Binding changes in a nanobody against an IclR family regulator

The target was the Treponema IclR family transcriptional regulator, C-terminal domain protein: MSDKDEKYNVKIVSRSLAIFDMAAGQEDPFTVQDVMKALQINVNMAYRLLTTMTSAGYLIKNETAGTYTVSLKVLKLFNRALSSIDIRKFALPYMEMLAHRFPEANINLAVLYDGEIVQTDRIDGQVIIKTYFTPGKKVPFNASALGKVLVSELYPEELERIIDKSGGLKEFTVHTITDYAVLQRELQKIREQGYAIDREELILNDNCNAAPIRDSSGKIVAAVSMSAFENYITKEQMDANIYMICETARQISSCLGYMA

The starting nanobody, numbered sequentially rather than by an antibody scheme: EVQLQASGGGFVQPGGSLRLSCAASGATFDDSIFGWFRQAPGKEREFVSAIIWGDGTFHYYADSVKGRFTISRDNSKNTVYLQMNSLRAEDTATYYCAWQDLGGNFPSPLYWGQGTQVTVSS

Folding the sequences together gives this model.
């Protein structure tokens, strides 16, 4: 905190916010004594803070026990803050860690938007073809690990709308899933195992692993992947490292409030 | 509009050599993949070798052919070659070339050439 920030600090506001920090760090409920100890303030000040925060509807007092809990009123603020969070900000540091461990791999982040798979970020590894999978470009949902993750938990009618909008299950290689029943079984496997793979389904000699990023409700909101041509990371090495993309996705999801 | 013509198959004894050619028209070698595949009777088509053009040229081989087969390009022609040395009976198959354009927003579908028969028999 800069000297300028200290000059403009309103101490009573900082103390009220510190009560929320204290409550987040310990088990509910809490007492006036907990506040006095955590904030290093006297009993009169603690009661004035707690009374004000309770009257404003941010705390709930149990009169019989003399204890306090945080009101569900704060949930509206947190939901608004969560809806404004750019998931890329939380994902990029973990994607960079994965990229350091696999410098030849491309690390990608994608979302499902308006029925399309849209890449938002990419950390380049050994890039043979620089123009494909650039941020903002569409990715086939049936032929990419990212796409299969993002559509894996859609209701059948939602999936059918995406298929119709895309013009069907297009074939890119001999390995592409082009049968709806086969796709449904693949998506069920992804739901059960928690990751998707692409073994030359979109591009010959290119292999990908992907895992879902979930928000606090457990909904898939993004997918993260690693990919490389066989010359840099073999199919066997990609298979052996599926755990790494899953762990990366779990860490990002934790930042979004997902509790596995 | 993309046309691929594979040639150079034939009859050879074990330990012998053959060179397959795939002449391309309507295809470019920039930001693309050329692949060789083979299919023996009663078996699925399997990957043999690929050459990839991008910021460099990269070569890939299936484990079963590594060290014996070499994929290459003739700089004077739009032709890709598969040099097959130390041939074995299990290399007997119809060999196909395929091409995939990677220069657009989406990879193209594979374009296939006609097959050429390779028979390795004593």
């Amino acid at each position: 905190m800069s000297d300028k920030d200290e000059k403009y600090n309103v101490k009573i506001v900082s103390r009220s916010l510190a009560i929320f920090d204290m409550a987040a760090g310990q088990e509910d409920p809490f007492t006036v004594q907990d506040v006095m100890k955590a904030l290093q303030i006297n009993v009169n000040m603690a009661y004035r803070l707690l009374t004000t925060m309770t009257s404003a509807g941010y705390l709930i007092k149990n009169e019989t026990a003399g204890t306090y809990t945080v009101s569900l009123k704060v949930l509206k603020l947190f939901n608004r803050a969560l809806s404004s969070i750019d998931i890329r900000k939380f994902a990029l540091p973990y994607m960079e860690m994965l990229a350091h461990r696999f410098p030849e791999a491309n690390i990608n982040l994608a979302v499902l938007y308006d029925g399309e798979i849209v890449q938002t970020d990419r950390i380049d590894g050994q890039v043979i073809i620089k123009t494909y999978f650039t941020p903002g470009k569409k990715v086939p949902f049936n032929a990419s690990a990212l796409g299969k993750v993002l559509v894996s938990e859609l209701y059948p009618e939602e999936l059918e709308r995406i298929i119709d909008k895309s013009g069907g299950l297009k074939e890119f290689t001999v390995h592409t899933i082009t049968d709806y029943a086969v796709l449904q079984r693949e998506l069920q496997k992804i739901r059960e195992q928690g990751y998707a793979i692409d073994r030359e389904e979109l591009i010959l000699n290119d292999n990908c692993n992907a895992a879902p990023i979930r928000d606090s409700s457990g909904k898939i909101v993004a997918a993260v992947s690693m990919s490389a041509f066989e010359n840099y990371i073999t199919k066997e090495q990609m298979d052996a490292n599926i755990y790494m993309i899953c762990e990366t996705a779990r860490q990002i999801s934790s930042c979004l409030g997902y509790m596995a | 509009e993309v046309q691929l013509q594979a040639s150079g198959g034939g009859f050879v004894q074990p330990g012998g050599s053959l060179r397959l050619s795939c002449a391309a028209s309507g295809a470019t070698f920039d930001d693309s993949i050329f692949g060789w595949f083979r299919q023996a009777p009663g078996k699925e088509r399997e990957f043999v070798s690929a050459i990839i053009w991008g910021d460099g040229t990269f070569h890939y081989y299936a484990d079963s052919v590594k060290g014996r087969f070499t994929i290459s390009r003739d700089n004077s022609k739009n032709t890709v070659y598969l040099q097959m040395n130390s041939l074995r009976a299990e290399d007997t198959a119809t060999y196909y070339c395929a091409w995939q354009d990677l220069g657009g927003n989406f990879p193209s579908p594979l374009y296939w050439g006609q097959g050429t028969q390779v028979t390795v028999s004593s």

All structures and effects on binding described here were computed, not measured.

The Gly54Leu + Gly103Tyr + Pro107Gln variant was predicted to leave the binder far less able to bind the target. Neither glycine had made a steady contact, while Pro107 in CDR3 had rested against target Leu202 and Ile203. No reliable complex emerged. Stiffening the glycine positions or losing the proline's nonpolar contact could have been responsible.

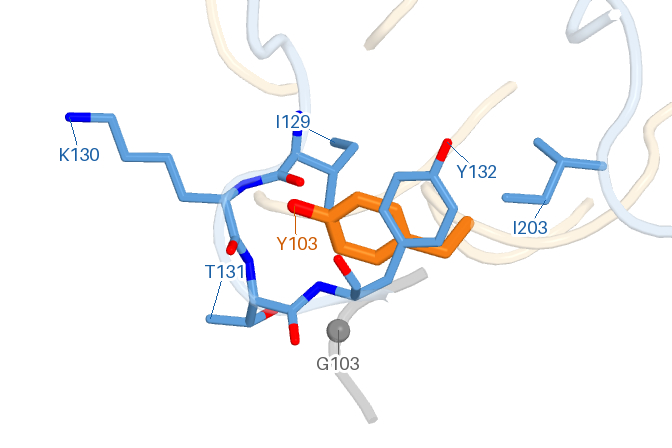
Gly103Tyr laid onto the earlier pose near target Ile129, Thr131, Tyr132 and Ile203, with the old side chain gray, the new one orange and target residues blue. Throughout, dashed lines are the polar contacts of just the one model drawn; the description keeps to bonds found in a majority of the models.

The binder with Phe106Gly was a stronger predicted hit than the running best, and took its place. This CDR3 phenylalanine had lain against target Lys138, Pro140 and Phe172, whereas glycine only grazed Lys137. Binder Gln100 lost its hydrogen bond to the backbone of target Phe172, but binder Pro109 now met that residue and framework Phe37 reached target Val174. Glycine may have let the loop settle better, outweighing the lost contacts.

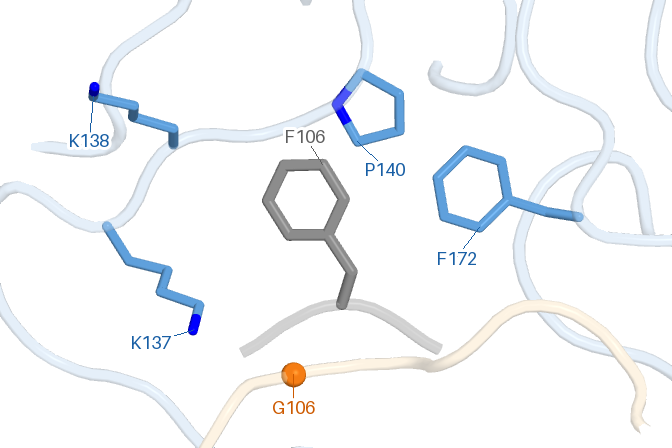
Phe106Gly beside target Lys137, Lys138, Pro140 and Phe172.

With Ile33Val in CDR1, the complex was expected to form less readily. Isoleucine had touched target Leu204, but valine, one carbon shorter, merely brushed Ile203. Binder Gln100 and Leu110 also lost their contacts with Leu204, and gains at target Tyr132 and Phe172 did not compensate. The longer side chain probably helped seat the binder around Leu204.

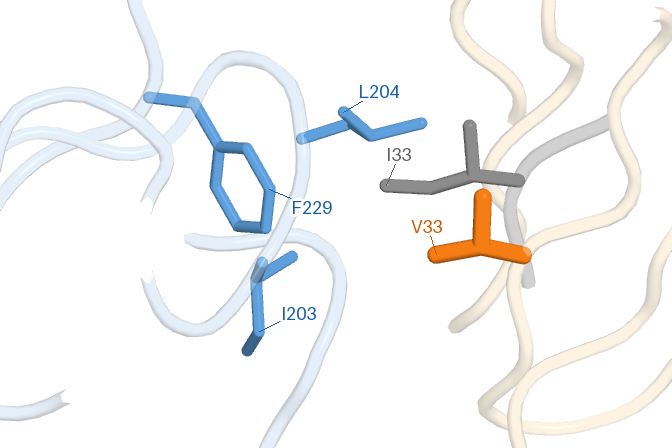
Ile33Val beside target Ile203, Leu204 and Phe229.

For the Pro109Tyr variant, the predicted strength of binding shrank sharply. This CDR3 proline had packed against target Phe172, and with tyrosine the binder could not be placed with confidence. Proline's compact ring restrains the backbone, so it may have shaped the loop as well as supplying contact.

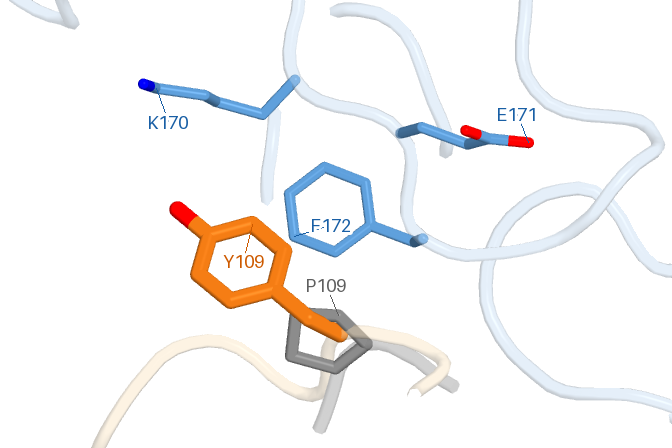
Pro109Tyr beside target Lys170, Glu171 and Phe172.

The Gln100Tyr replacement was thought to leave the binder much less capable of binding. Gln100 in CDR3 had hydrogen-bonded to the backbone of target Leu202 and Leu204. The variant had no dependable pose, plausibly because a rigid aromatic ring could not reproduce the bonding geometry of the glutamine amide.

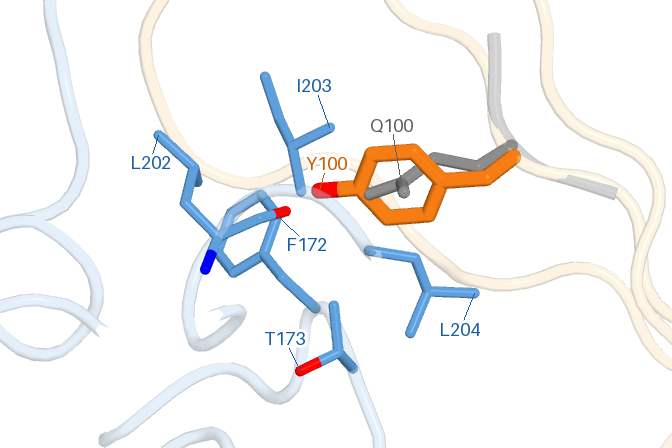
Gln100Tyr laid onto the earlier pose near target Phe172, Leu202, Ile203 and Leu204.

The binder with Ile52Gly + Leu102Tyr + Gly103Ser was a far weaker predicted hit than the running best. Ile52 in CDR2 had contacted target Ile129 and Phe229, Leu102 in CDR3 had contacted Ile203, and Gly103 had skimmed Tyr132. No convincing complex remained. Two hydrophobic contacts were altered at once, and no single replacement could be blamed.

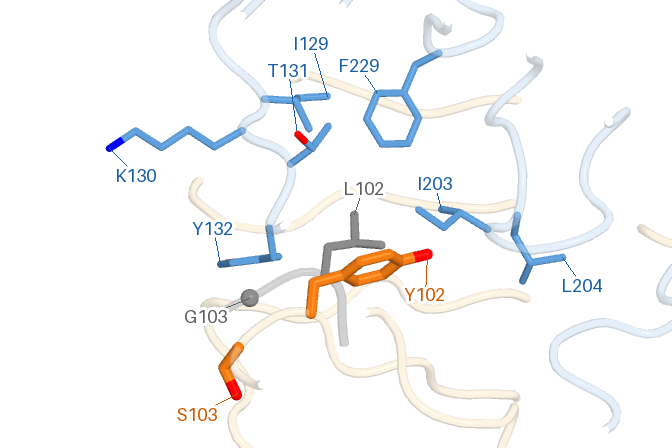
Leu102Tyr + Gly103Ser near target Ile129, Thr131, Tyr132, Ile203 and Phe229.

After Ser108Ile, the complex was predicted to form far less readily. This CDR3 serine had scarcely reached target Phe172, so its contacts did not explain why the pose became uncertain. A bulky, branched side chain may have disturbed the loop itself.

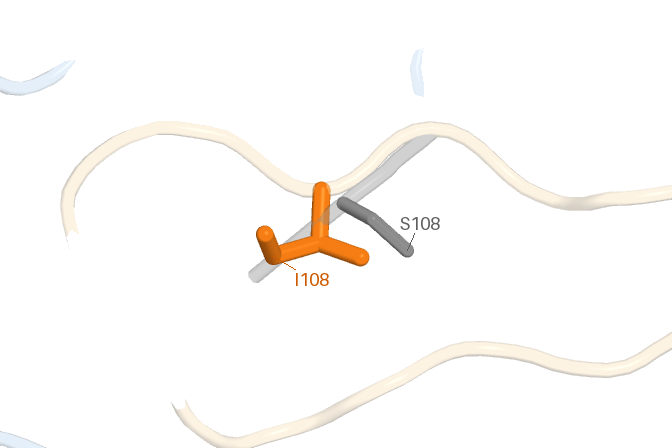
Ser108Ile, with no target residue close enough to be drawn.

For the Phe58Gln variant, the computed strength of binding persisted at about the same level, and the running best was retained. Phe58 in CDR2 had packed against target Ile129, Asn231 and Tyr232. Glutamine instead leaned on Ile128 and hydrogen-bonded to Asn231. Binder Asp31 and Leu102 reached target Ile129, and binder Asp55 formed a backbone hydrogen bond with Ile128. These gains apparently offset the missing ring.

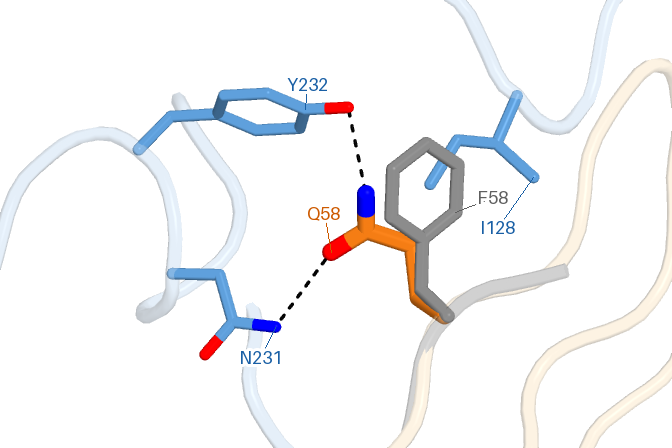
Phe58Gln near target Ile128, Asn231 and Tyr232, with the old binder laid onto the new pose.

The Gln100Phe + Leu102Ser + Ser108Met variant was expected to be far less able to bind. It removed the amide that bonded to target Leu202 and Leu204, shortened the side chain on Ile203 and enlarged the one near Phe172. No credible pose was found, as with the earlier single replacements at binder positions 100 and 108.

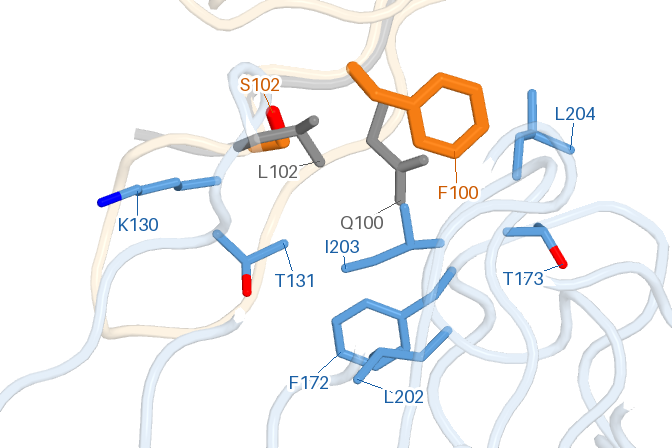
Gln100Phe + Leu102Ser laid onto the earlier pose near target Phe172, Leu202, Ile203 and Leu204.

The binder with Gly106Ala was a much weaker predicted hit than the running best. A faint contact with target Lys137 gave way to one with Lys138. Binder Gln100 regained its bond to target Phe172 while binder Pro109 lost contact there, recalling the arrangement with Phe106. Since both alanine and phenylalanine fared worse than glycine, the loop probably needed glycine's backbone freedom or its lack of a side chain.

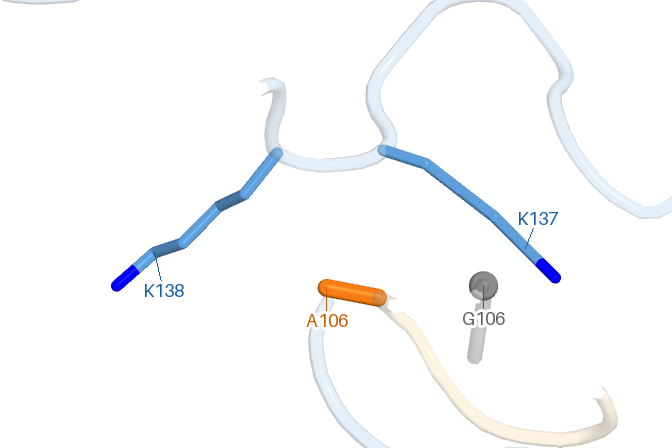
Gly106Ala beside target Lys137 and Lys138.

With Ile52Leu + Asp55Met + Gly56Leu, the complex was predicted to form more readily, and this became the running best. In CDR2, position 52 kept target Phe229 but exchanged Ile129 for Ile128. Asp55 had only grazed Ile128, whereas methionine lay against Val127, Ile128 and Lys130 and made a backbone hydrogen bond with Ile128. Position 56 remained marginal. Binder Asp31 and Leu102 picked up target Ile129 as Phe58 left it. Together, the replacements seemed to cover this largely hydrophobic target loop better.

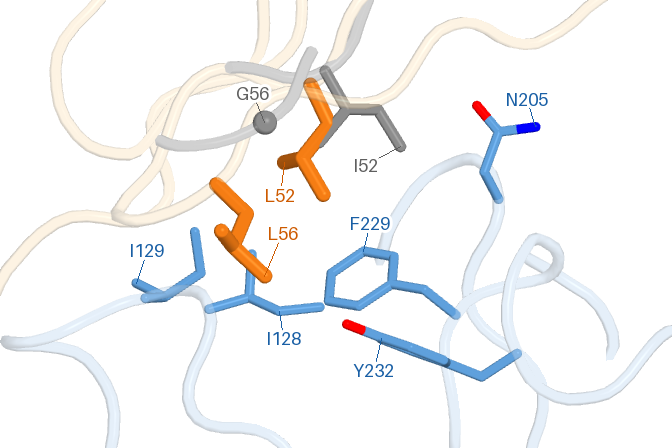
Ile52Leu + Gly56Leu near target Ile128, Ile129, Phe229 and Tyr232.

When Phe58Gln was made in this new background, the predicted strength of binding fell steeply. The ring had been resting on target Ile128, Asn231 and Tyr232, and without it the pose was unreliable. The compensating contacts seen earlier with glutamine were largely present already, perhaps leaving little to gain. A replacement tolerated in one background need not be tolerated in another.

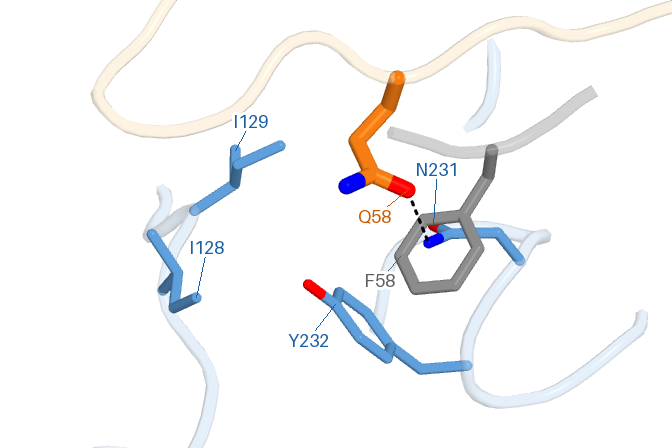
Phe58Gln beside target Ile128, Ile129, Asn231 and Tyr232.

The Gln100Lys variant was thought to be far less able to bind, and gave no trustworthy complex. Lysine is flexible and can donate hydrogen bonds, but it brings a charge and lacks the flat amide. Like the aromatic residues, it presumably could not match glutamine's bonds to the backbone of target Leu202 and Leu204.

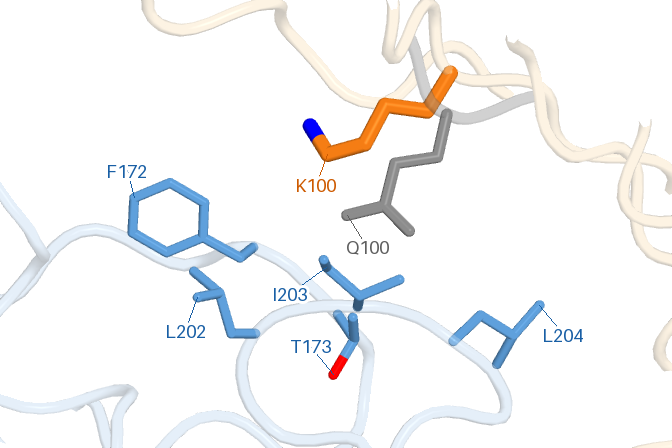
Gln100Lys laid onto the earlier pose near target Phe172, Leu202, Ile203 and Leu204.

The binder with Leu102Pro + Gly103Ile + Pro107Gly was a far poorer predicted hit than the running best. Leu102 had bridged target Ile129 and Ile203, Gly103 had brushed Thr131, and Pro107 had touched Tyr132, Leu202 and Ile203. No clear pose survived. Relocating both proline and glycine probably reshaped CDR3, although the individual effects could not be separated.

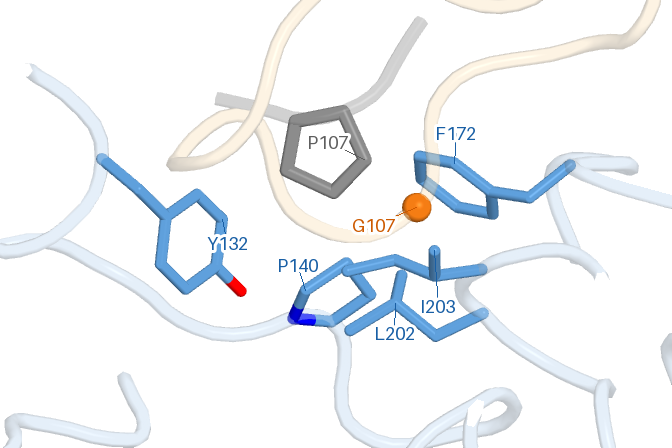
Pro107Gly laid onto the earlier pose near target Tyr132, Leu202 and Ile203.

After Phe58Asn, the complex was expected to form much less readily, and its arrangement was uncertain. Like glutamine in this background, the small polar asparagine seemed unable to stand in for a ring spanning target Ile128, Asn231 and Tyr232.

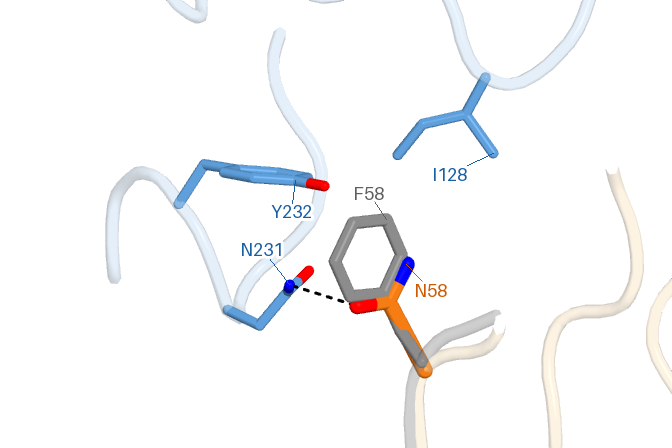
Phe58Asn beside target Ile128, Asn231 and Tyr232.

For the Leu52Ile reversion, the computed strength of binding shrank greatly. Position 52 kept target Phe229 but shifted from Ile128 back to Ile129. Binder Met55 lost target Val127 and its backbone bond to Ile128, and binder Asp31 lost Ile129, although Leu56 and Phe58 gained contacts. This isolated leucine's importance alongside Met55 and Leu56. Branching farther from the backbone may have let CDR2 align with the target loop.

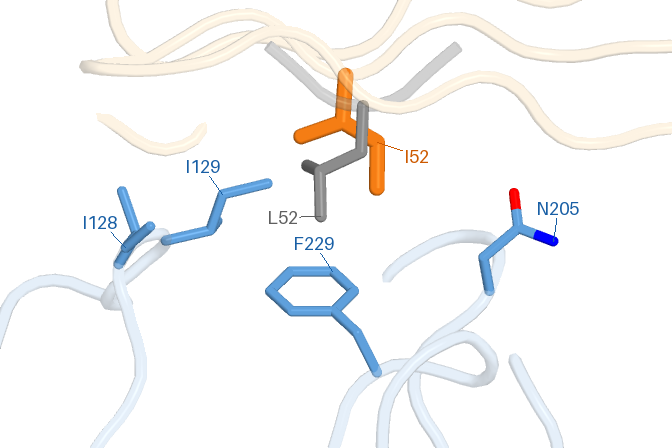
Leu52Ile beside target Ile128, Ile129, Asn205 and Phe229.

The Trp53Leu variant was predicted to be better able to bind, and became the running best. This CDR2 tryptophan had made no steady target contact, and leucine only brushed target Ile129, so direct contacts did not explain the gain.

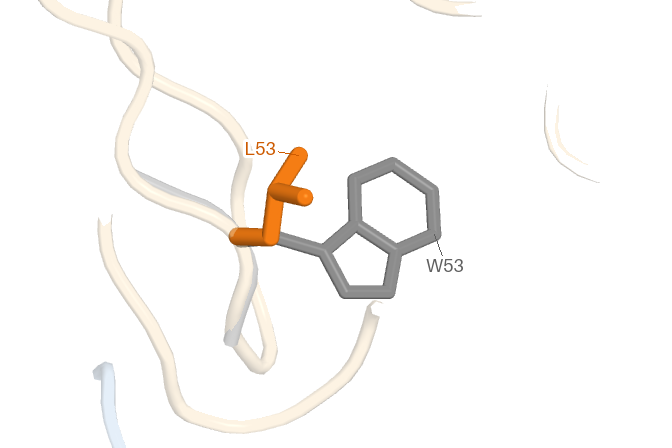
Trp53Leu, with no target residue close enough to be drawn.

The overall best design carried Ile52Leu + Trp53Leu + Asp55Met + Gly56Leu + Phe106Gly. It had a confidently modelled interface and far better predicted binding than the start.

Its sequence was: EVQLQASGGGFVQPGGSLRLSCAASGATFDDSIFGWFRQAPGKEREFVSAILLGMLTFHYYADSVKGRFTISRDNSKNTVYLQMNSLRAEDTATYYCAWQDLGGNGPSPLYWGQGTQVTVSS

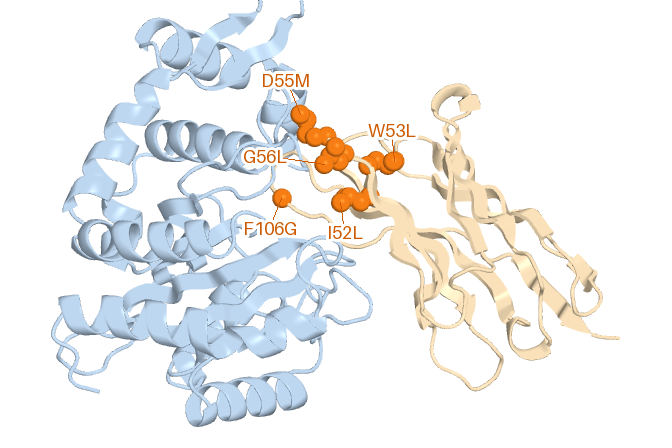
The whole final complex, with the target pale blue, the binder pale orange and side chains that differ from the start as orange spheres.

The predictions favored hydrophobic coverage of the target's loops, combined with hydrogen bonds to their backbone. Around target Leu202 to Leu204, they favored the amide of binder Gln100 and nonpolar Ile33, Phe37, Leu102 and Pro107. Binder Pro109, Leu110 and Trp112 covered target Phe172 to Val174. Across target Val127 to Lys130 and Phe229 to Tyr232, the preferred binder combination was Leu52, Met55 and aromatic Phe58, with Tyr60 alongside and Asp31 bonding to the backbone of target Lys130 and Thr131. Glycine was favored at binder position 106, and leucine over tryptophan at 53.

The predictions argued against replacing binder Gln100 or Pro109, shortening Ile33, or adding bulk at 106 or 108. Once CDR2 had been remodelled, they also disfavored isoleucine at 52 and a polar amide at 58.